# Mutational analysis of an antibody Fv against a putative thioesterase

The target is a putative thioesterase domain-containing protein from Piscirickettsiaceae.

Target sequence: MTDSTHTPKALKSLETLLHQDIPLTQSMGLQVMEATADSLRLRAPLQNNINHKSTAFGGSLYATAVLTGWGLIHLALTEHDLHGHIVIQESHTRFLKPVKADIETRCRFESEPQLATFLKTYHRKGRARIQLTTEIYNEAQELATVFEGQYVVHR

Starting Fv, with heavy (HC) and light (LC) chains each numbered sequentially: VH: EVQLVQSGAEVKKPGSSVKVSCKASGGLFTVYVMSWVRQAPGQGLEWMGGILPALDRANYAQKFQGRVTITADESTSTAYMELSSLRSEDTAVYYCARHRQLDPNLDSWGQGTLVTVSS VL: NFMLTQPHSVSESPGKTVTISCTRSSGSIGSNNVYWYQQRPGSAPTTVIYRNTQRPSGVPDRFSGSIDSSSNSASLTISGLKTEDEADYYCQSYDSSLKNIVFGGGTKLTVL

A model of the two together, with the target as the first chain:
Amino acid sequence: MTDSTHTPKALKSLETLLHQDIPLTQSMGLQVMEATADSLRLRAPLQNNINHKSTAFGGSLYATAVLTGWGLIHLALTEHDLHGHIVIQESHTRFLKPVKADIETRCRFESEPQLATFLKTYHRKGRARIQLTTEIYNEAQELATVFEGQYVVHR
Amino acid sequence: EVQLVQSGAEVKKPGSSVKVSCKASGGLFTVYVMSWVRQAPGQGLEWMGGILPALDRANYAQKFQGRVTITADESTSTAYMELSSLRSEDTAVYYCARHRQLDPNLDSWGQGTLVTVSS
Amino acid sequence: NFMLTQPHSVSESPGKTVTISCTRSSGSIGSNNVYWYQQRPGSAPTTVIYRNTQRPSGVPDRFSGSIDSSSNSASLTISGLKTEDEADYYCQSYDSSLKNIVFGGGTKLTVL
């Protein structure tokens, strides 16, 4: 499920929203990098998000990861003129390897049916859940962090 | 790359209805808008309306409100356009075209369906 | 809602440059992206410019798009005109409040 990218205006709007509504993201230097109809990539510079070992701080890995799924849902809702409150209900994060470079996350809907069902359920009932996985690879292209989150959108 | 294949040409009498189909393959269907655009002989492009299948949400140009119905069948990845109370000025080629809601580059077009309305 | 006005026809010689205008009747041309389509006889339209200035893969770089806020218009410019460029050209924009696609009236380009 690959498709055309979102416009630069849409990416800038999401970045501005994150910085305004979640001020911590501004201190993290959080950037919206690329989005498609079914995927989102975020970045946070290492220099703003280091620990004493000069690797990425675990809290920043988590925060960037949870916000990648949040942002992906936000873009999907906005594309279709839907509005709602996106919250994380449950999550599980595994820190497998250190990240010694900028934090770069990837999140994608699992399939078109998953996305379509989520949009239909929210549209009809005003509440829907969706499970999303966000991954972070280190500079050696090894899987370094896996975030699994159950998101809820409600009116 | 999505491909859009439309149903064949039709000859209709005034006062009747026509229903044109547009089947999508090789790409996304449910989360894109499928628009219908017509072109009378020697004339320009005219947007009629479109549907977002995921939400079963259709929008129509004011000119066609009340005469056009656009629907989708997700199980077959097929959109339909039905135009009622046909008149001779409805003679045109009818196209389907796929696009995003907020970035509406009509990046894939069906081959067109000629509808001729005559006595 | 708004209309997009194009000249009915333009003509120019091979090797020369032509500009096709697309003027928005109300509201700012910059409020929504402008798209340009080429249509040859008997064929469906194809995109030659999207998001005001971008070329799809396979469209020659002699095609360019621009926006002029002062005249409230978009333009398609084709340089180094070739006989194969002879076609109808349409601009298109979007009315986000009505969720309507709006086409210009079309311009017939003749290459003499």

Nothing here is measured in the laboratory; all structures and binding effects are computational predictions.

## Round 1: HC L28N/L55I

Relative to the starting design, the first parent, HC L28N/L55I makes the predicted interaction much weaker. In the parent, HC Leu28 in CDR-H1 rests against target Asp3 and Glu112, while HC Leu55 in CDR-H2 meets target Leu82, Leu119 and His123. The variant cannot be placed reliably, and the effects of added polarity at 28 and altered branching at 55 cannot be separated.

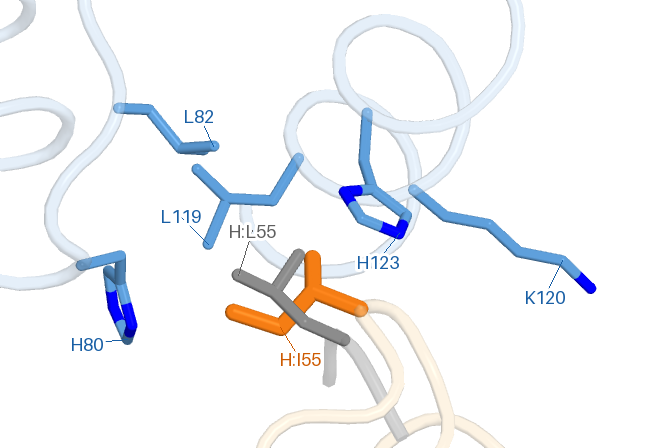
HC L55I near target Leu82, Leu119 and His123, with the old side chain gray, the new one orange and target residues blue. Only one of the repeated predictions is pictured each time, with dashes for its possible hydrogen bonds; the text follows the consensus of the predictions, so the two can differ.

## Round 2: HC A54Y

With HC A54Y, predicted binding comes out far weaker than for the parent. HC Ala54 in CDR-H2 only grazes target Lys120, and the tyrosine variant has no dependable binding geometry. An aromatic ring may be too large for the space beside this target helix.

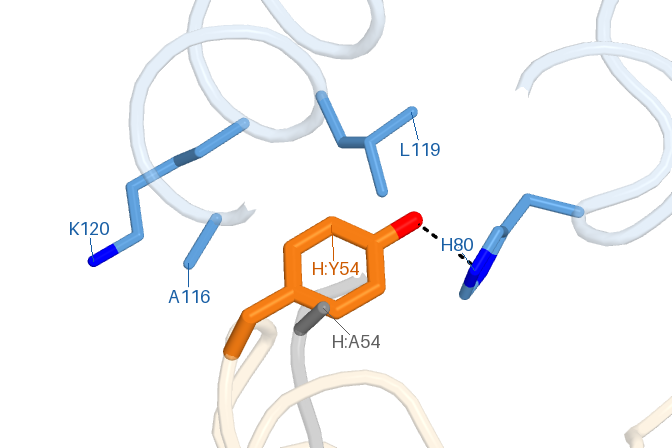
HC A54Y with target His80, Ala116, Leu119 and Lys120.

## Round 3: HC Y32N

If HC Y32N is introduced, the Fv is expected to be a looser partner. HC Tyr32 in CDR-H1 lies against target Asp3, whereas asparagine makes no consistent contact and the Fv docks differently. The ring may help to set the parent's orientation.

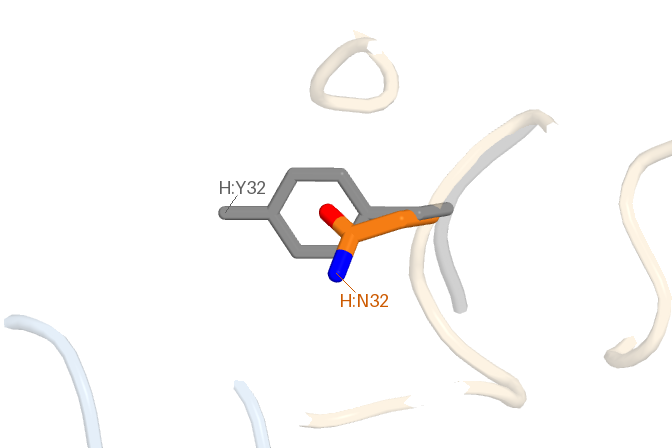
HC Y32N, with the parent superimposed on the variant's pose.

## Round 4: HC T30I/L52S

Relative to the parent, HC T30I/L52S leaves the modelled interaction about the same and is not kept. HC Ile30 loses threonine's side-chain hydrogen bond to target Glu112, retains the backbone one and reaches target Ala116. HC Ser52 only brushes target His80, which leucine covered. HC Leu55 now touches that histidine, while HC Arg57 loses its hydrogen bond to the histidine's backbone. These gains and losses may cancel.

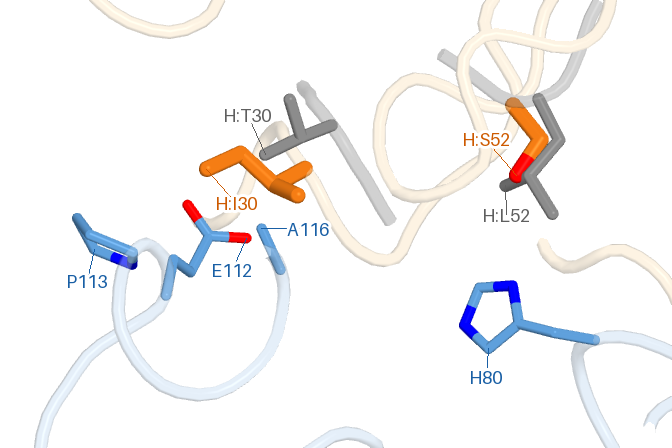
HC T30I/L52S with target His80, Glu112 and Ala116.

## Round 5: HC R100A

With HC R100A, computed binding falls far below the parent's. HC Arg100 in CDR-H3 forms a salt bridge with target Glu79, hydrogen-bonds to target His6 and the Ser4 backbone, and lies against His6 and Ala37. Alanine lacks the charge and reach for this network, which probably explains why no reliable complex emerges.

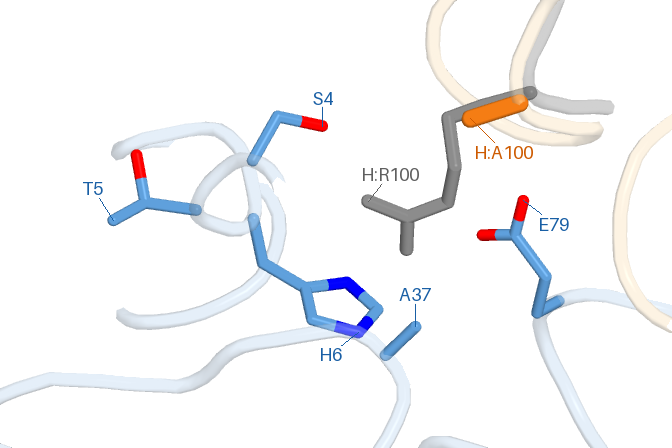
HC R100A laid onto the parent's pose, with target Ser4, His6, Ala37 and Glu79.

## Round 6: HC L102Q

If HC L102Q is built in, the target is predicted to find the Fv a tighter partner. HC Leu102 in CDR-H3 sits against target Thr78 and Glu79, with its backbone hydrogen-bonded to Glu79. Glutamine keeps that bond and adds others to target Asp81 and the backbone of Thr78 and Glu79. An amide appears to suit this polar helix end better than a hydrocarbon does. The variant becomes the parent.

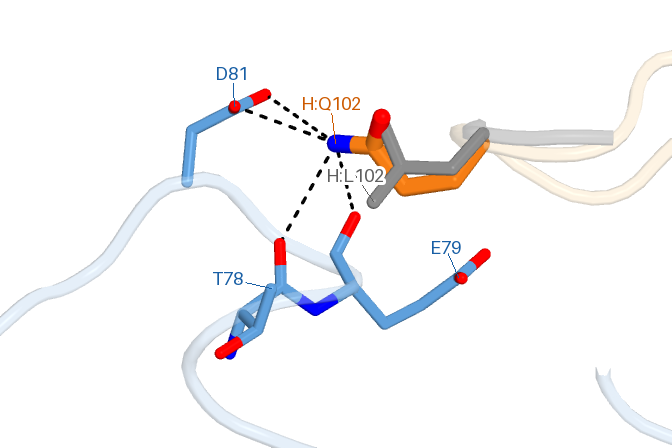
HC L102Q with target Thr78, Glu79 and Asp81.

## Round 7: HC L55E/Q102R

Relative to the new parent, HC L55E/Q102R greatly weakens the predicted interaction, and the complex is poorly defined. HC Glu55 brings a charge to where leucine met target Leu82, Leu119 and His123. HC Arg102 may be too long to reproduce glutamine's hydrogen bonds, despite the acidic surroundings. Either mutation could be responsible.

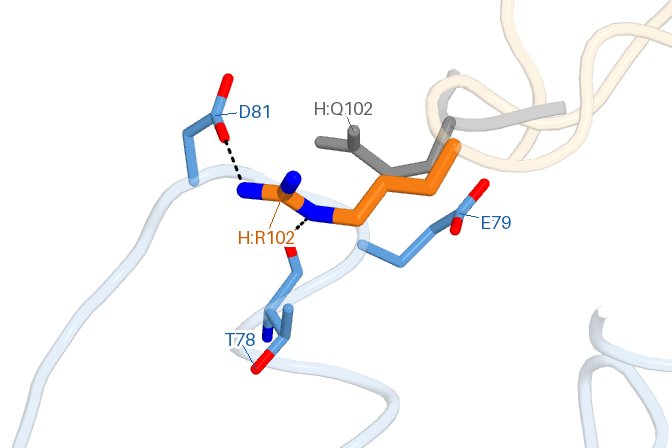
HC Q102R with target Thr78, Glu79 and Asp81.

## Round 8: HC V31S/Q102K

With HC V31S/Q102K, modelled binding is much weaker than for the parent. In CDR-H1, serine removes the nonpolar surface that HC Val31 presents to target Leu115. Lysine replaces the HC Gln102 amide, which can both donate and accept hydrogen bonds, with a charged donor. No trustworthy structure results, and neither mutation can be singled out.

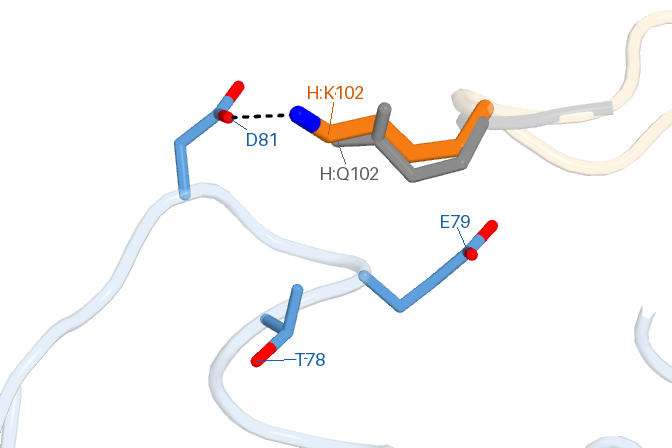
HC Q102K with target Thr78, Glu79 and Asp81.

## Round 9: HC R100S

If HC R100S is introduced, the Fv is predicted to be a far looser partner. As with alanine, its position on the target is uncertain. A short polar side chain apparently cannot replace an arginine that spans from target Glu79 to Ser4 and His6.

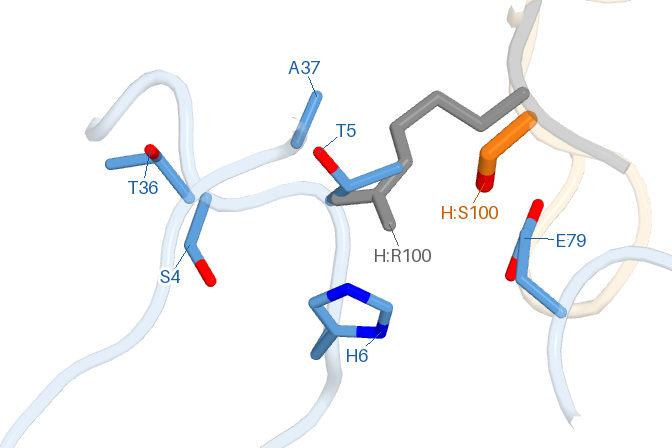
HC R100S with target Ser4, His6, Ala37 and Glu79.

## Round 10: HC L28W

Relative to the parent, HC L28W makes the computed interaction much stronger. HC Leu28 touches target Met1 and Glu112 in this parent, whereas tryptophan lies against Asp38, Ser111 and Glu112. HC Arg100 also gains a hydrogen bond to the backbone of target Thr5. The broad indole plausibly covers a surface that leucine cannot span. The mutation is carried forward with HC L102Q.

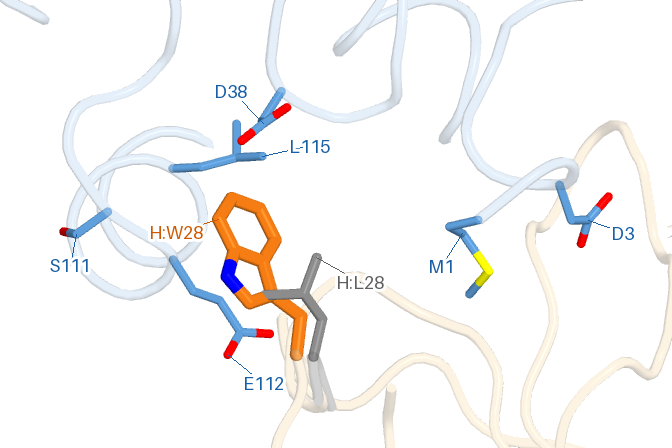
HC L28W with target Met1, Asp38, Ser111 and Glu112.

## Round 11: HC V31L/Q101P

With HC V31L/Q101P, predicted binding comes out about equal to the parent's. HC Leu31 keeps valine's contacts with target Glu112, Leu115 and Ala116, and adds packing and a backbone hydrogen bond to His80. HC Pro101 in CDR-H3 still touches target Glu79 but, lacking a backbone NH, loses the hydrogen bond to it. Elsewhere, LC Tyr50 gains a hydrogen bond to target Asp3, HC Trp28 leaves target Ser111, and HC Thr30 loses its packing against target Glu112 and Ala116. The exchange appears even, and the parent is retained.

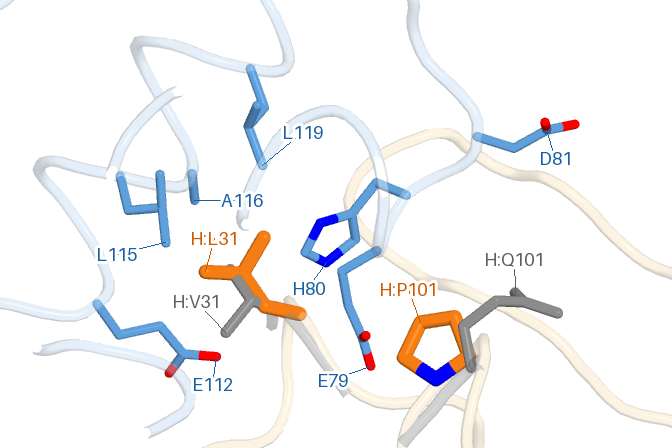
HC V31L/Q101P with target Glu79, His80, Glu112 and Leu115.

## Round 12: HC W28P

If HC W28P is built in, the target is expected to hold the Fv far more loosely. Tryptophan's contacts with target Asp38, Ser111 and Glu112 disappear, and the Fv adopts another pose with proline against target Thr16 and Gln20. Loss of the indole surface, perhaps with distortion of CDR-H1, is a likely cause.

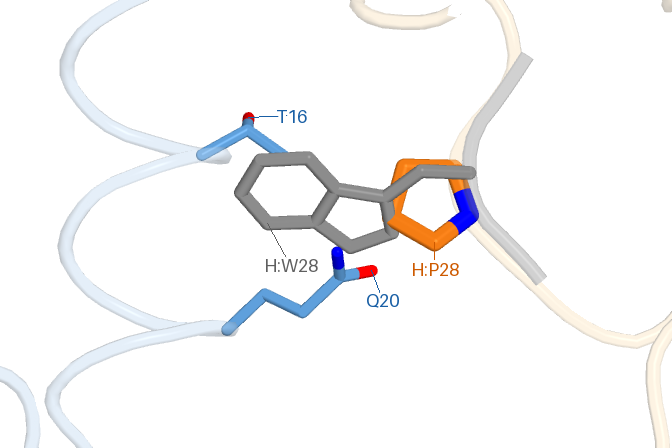
HC W28P with target Thr16 and Gln20, the parent superimposed on the variant's pose.

## Round 13: HC A54V/Q101P

Relative to the parent, HC A54V/Q101P strengthens the predicted interaction. HC Ala54 reaches only target Ala116, while valine also meets Leu119 and Lys120. HC Pro101 again gives up the backbone bond to target Glu79, and HC Val31 gains one to target His80. HC Leu55 loses contact with target Leu119, and HC Gln102 loses its bond to target Thr78.

Valine may fill a space too small for tyrosine. Proline could also contribute by stiffening CDR-H3, however, and neither mutation is tested alone. Both enter the parent.

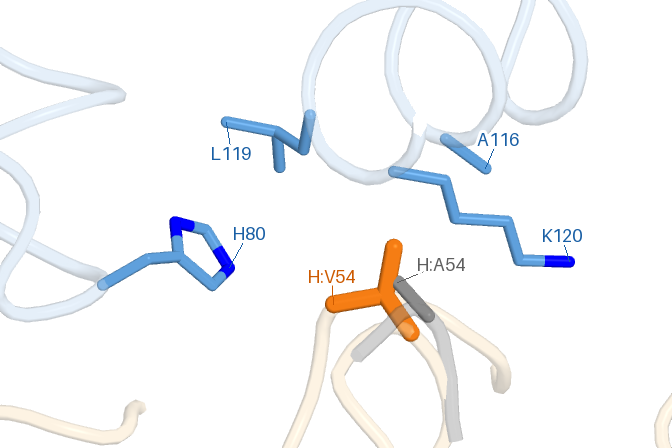
HC A54V with target Ala116, Leu119 and Lys120.

## Round 14: LC K99Y

With LC K99Y, computed binding roughly matches the parent's. The salt bridge from LC Lys99 in CDR-L3 to target Asp81 becomes a tyrosine hydrogen bond, suggesting that a neutral donor serves about as well as a charge here. Lysine is retained.

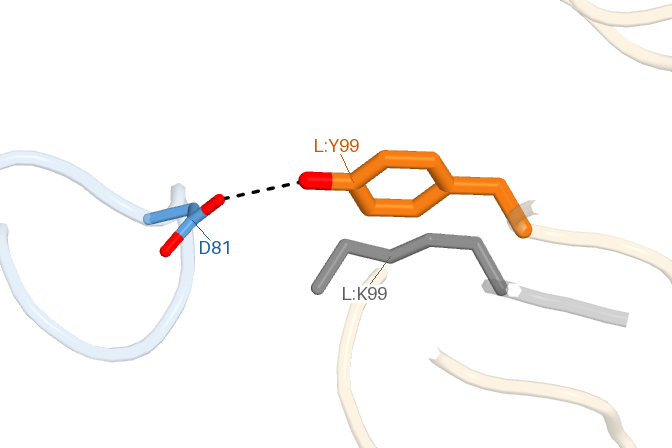
LC K99Y with target Asp81.

## Round 15: HC V31K

If HC V31K is introduced, the Fv becomes a much looser partner in the prediction. Lysine hydrogen-bonds to the backbone of target Ala37, but loses valine's packing against target Glu112, Leu115 and Ala116 and its backbone bond to Glu112. HC Gln102 also loses its backbone bond to target Glu79. Renewed contacts from HC Thr30 to target Glu112 and HC Leu55 to target Leu119 do not compensate, suggesting that nonpolar packing at 31 matters more.

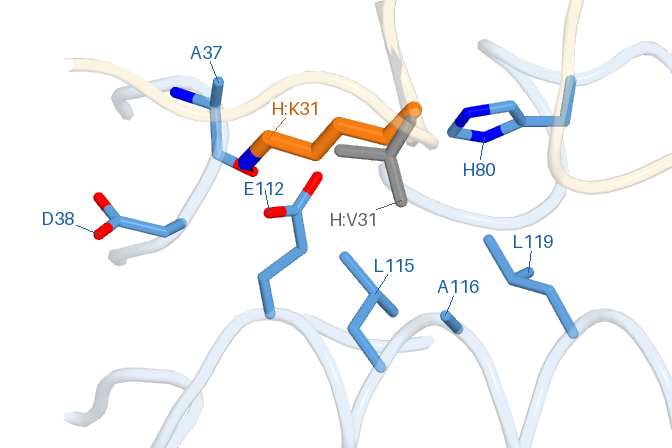
HC V31K with target Ala37, His80, Glu112, Leu115 and Ala116.

## Round 16: HC T30K

Relative to the parent, HC T30K makes the predicted interaction neither clearly stronger nor weaker and is not kept. Like isoleucine earlier, lysine preserves the backbone hydrogen bond and packing with target Glu112 and reaches Ala116. HC Gln102 loses its backbone bond to target Glu79. Position 30 seems to act mainly through its backbone.

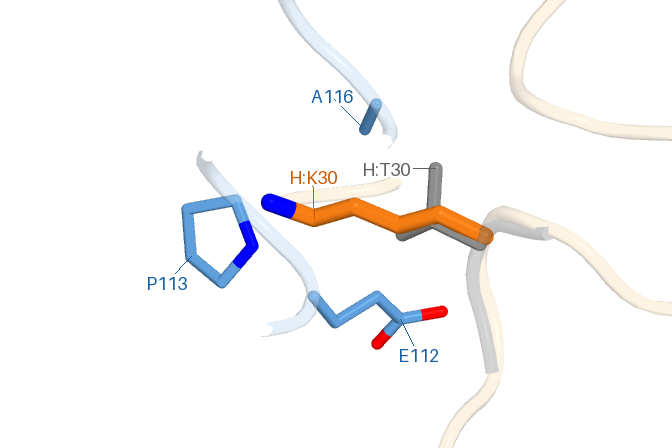
HC T30K with target Glu112, Pro113 and Ala116.

## Final design and target preferences

The best design comes from round 13 and carries HC L28W/A54V/Q101P/L102Q. It is predicted to bind far more strongly than the start, with a confidently modelled interface.

Final sequence: VH: EVQLVQSGAEVKKPGSSVKVSCKASGGWFTVYVMSWVRQAPGQGLEWMGGILPVLDRANYAQKFQGRVTITADESTSTAYMELSSLRSEDTAVYYCARHRPQDPNLDSWGQGTLVTVSS VL: NFMLTQPHSVSESPGKTVTISCTRSSGSIGSNNVYWYQQRPGSAPTTVIYRNTQRPSGVPDRFSGSIDSSSNSASLTISGLKTEDEADYYCQSYDSSLKNIVFGGGTKLTVL

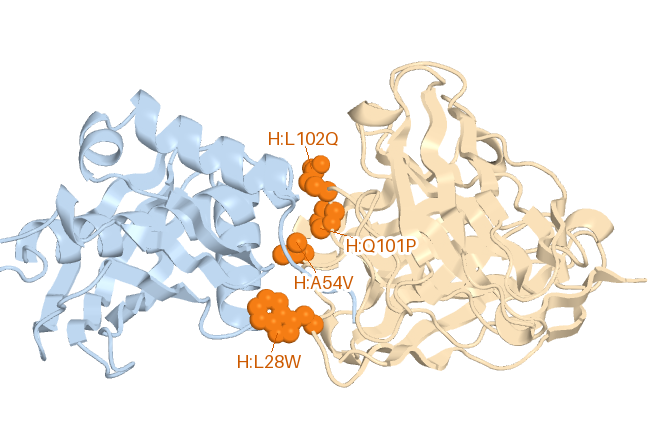
The final complex, with the target pale blue, the Fv pale orange and side chains that differ from the start as orange spheres.

Along the target helix that includes Glu112 to His123, the predictions favor largely nonpolar side chains of matched size. These are a broad aromatic at HC 28, an aliphatic residue such as valine at HC 31 and a compact one at HC 54, with leucine retained at HC 55. The backbone of HC 29 to 31 hydrogen-bonds to target Glu112.

Around target Glu79, they favor arginine at HC 100, which links that acid to the target's N-terminal loop. They also favor glutamine over leucine at HC 102, although its side-chain hydrogen bonds do not persist in the final model. Proline is accommodated at HC 101, and HC 30 and LC 99 tolerate the substitutions tried.

The predictions disfavor short side chains at HC 100, proline at HC 28, lysine at HC 31, asparagine at HC 32 and tyrosine at HC 54. Replacing HC Leu55 or placing a positive charge at HC 102 also looks risky, though that evidence comes only from paired mutations.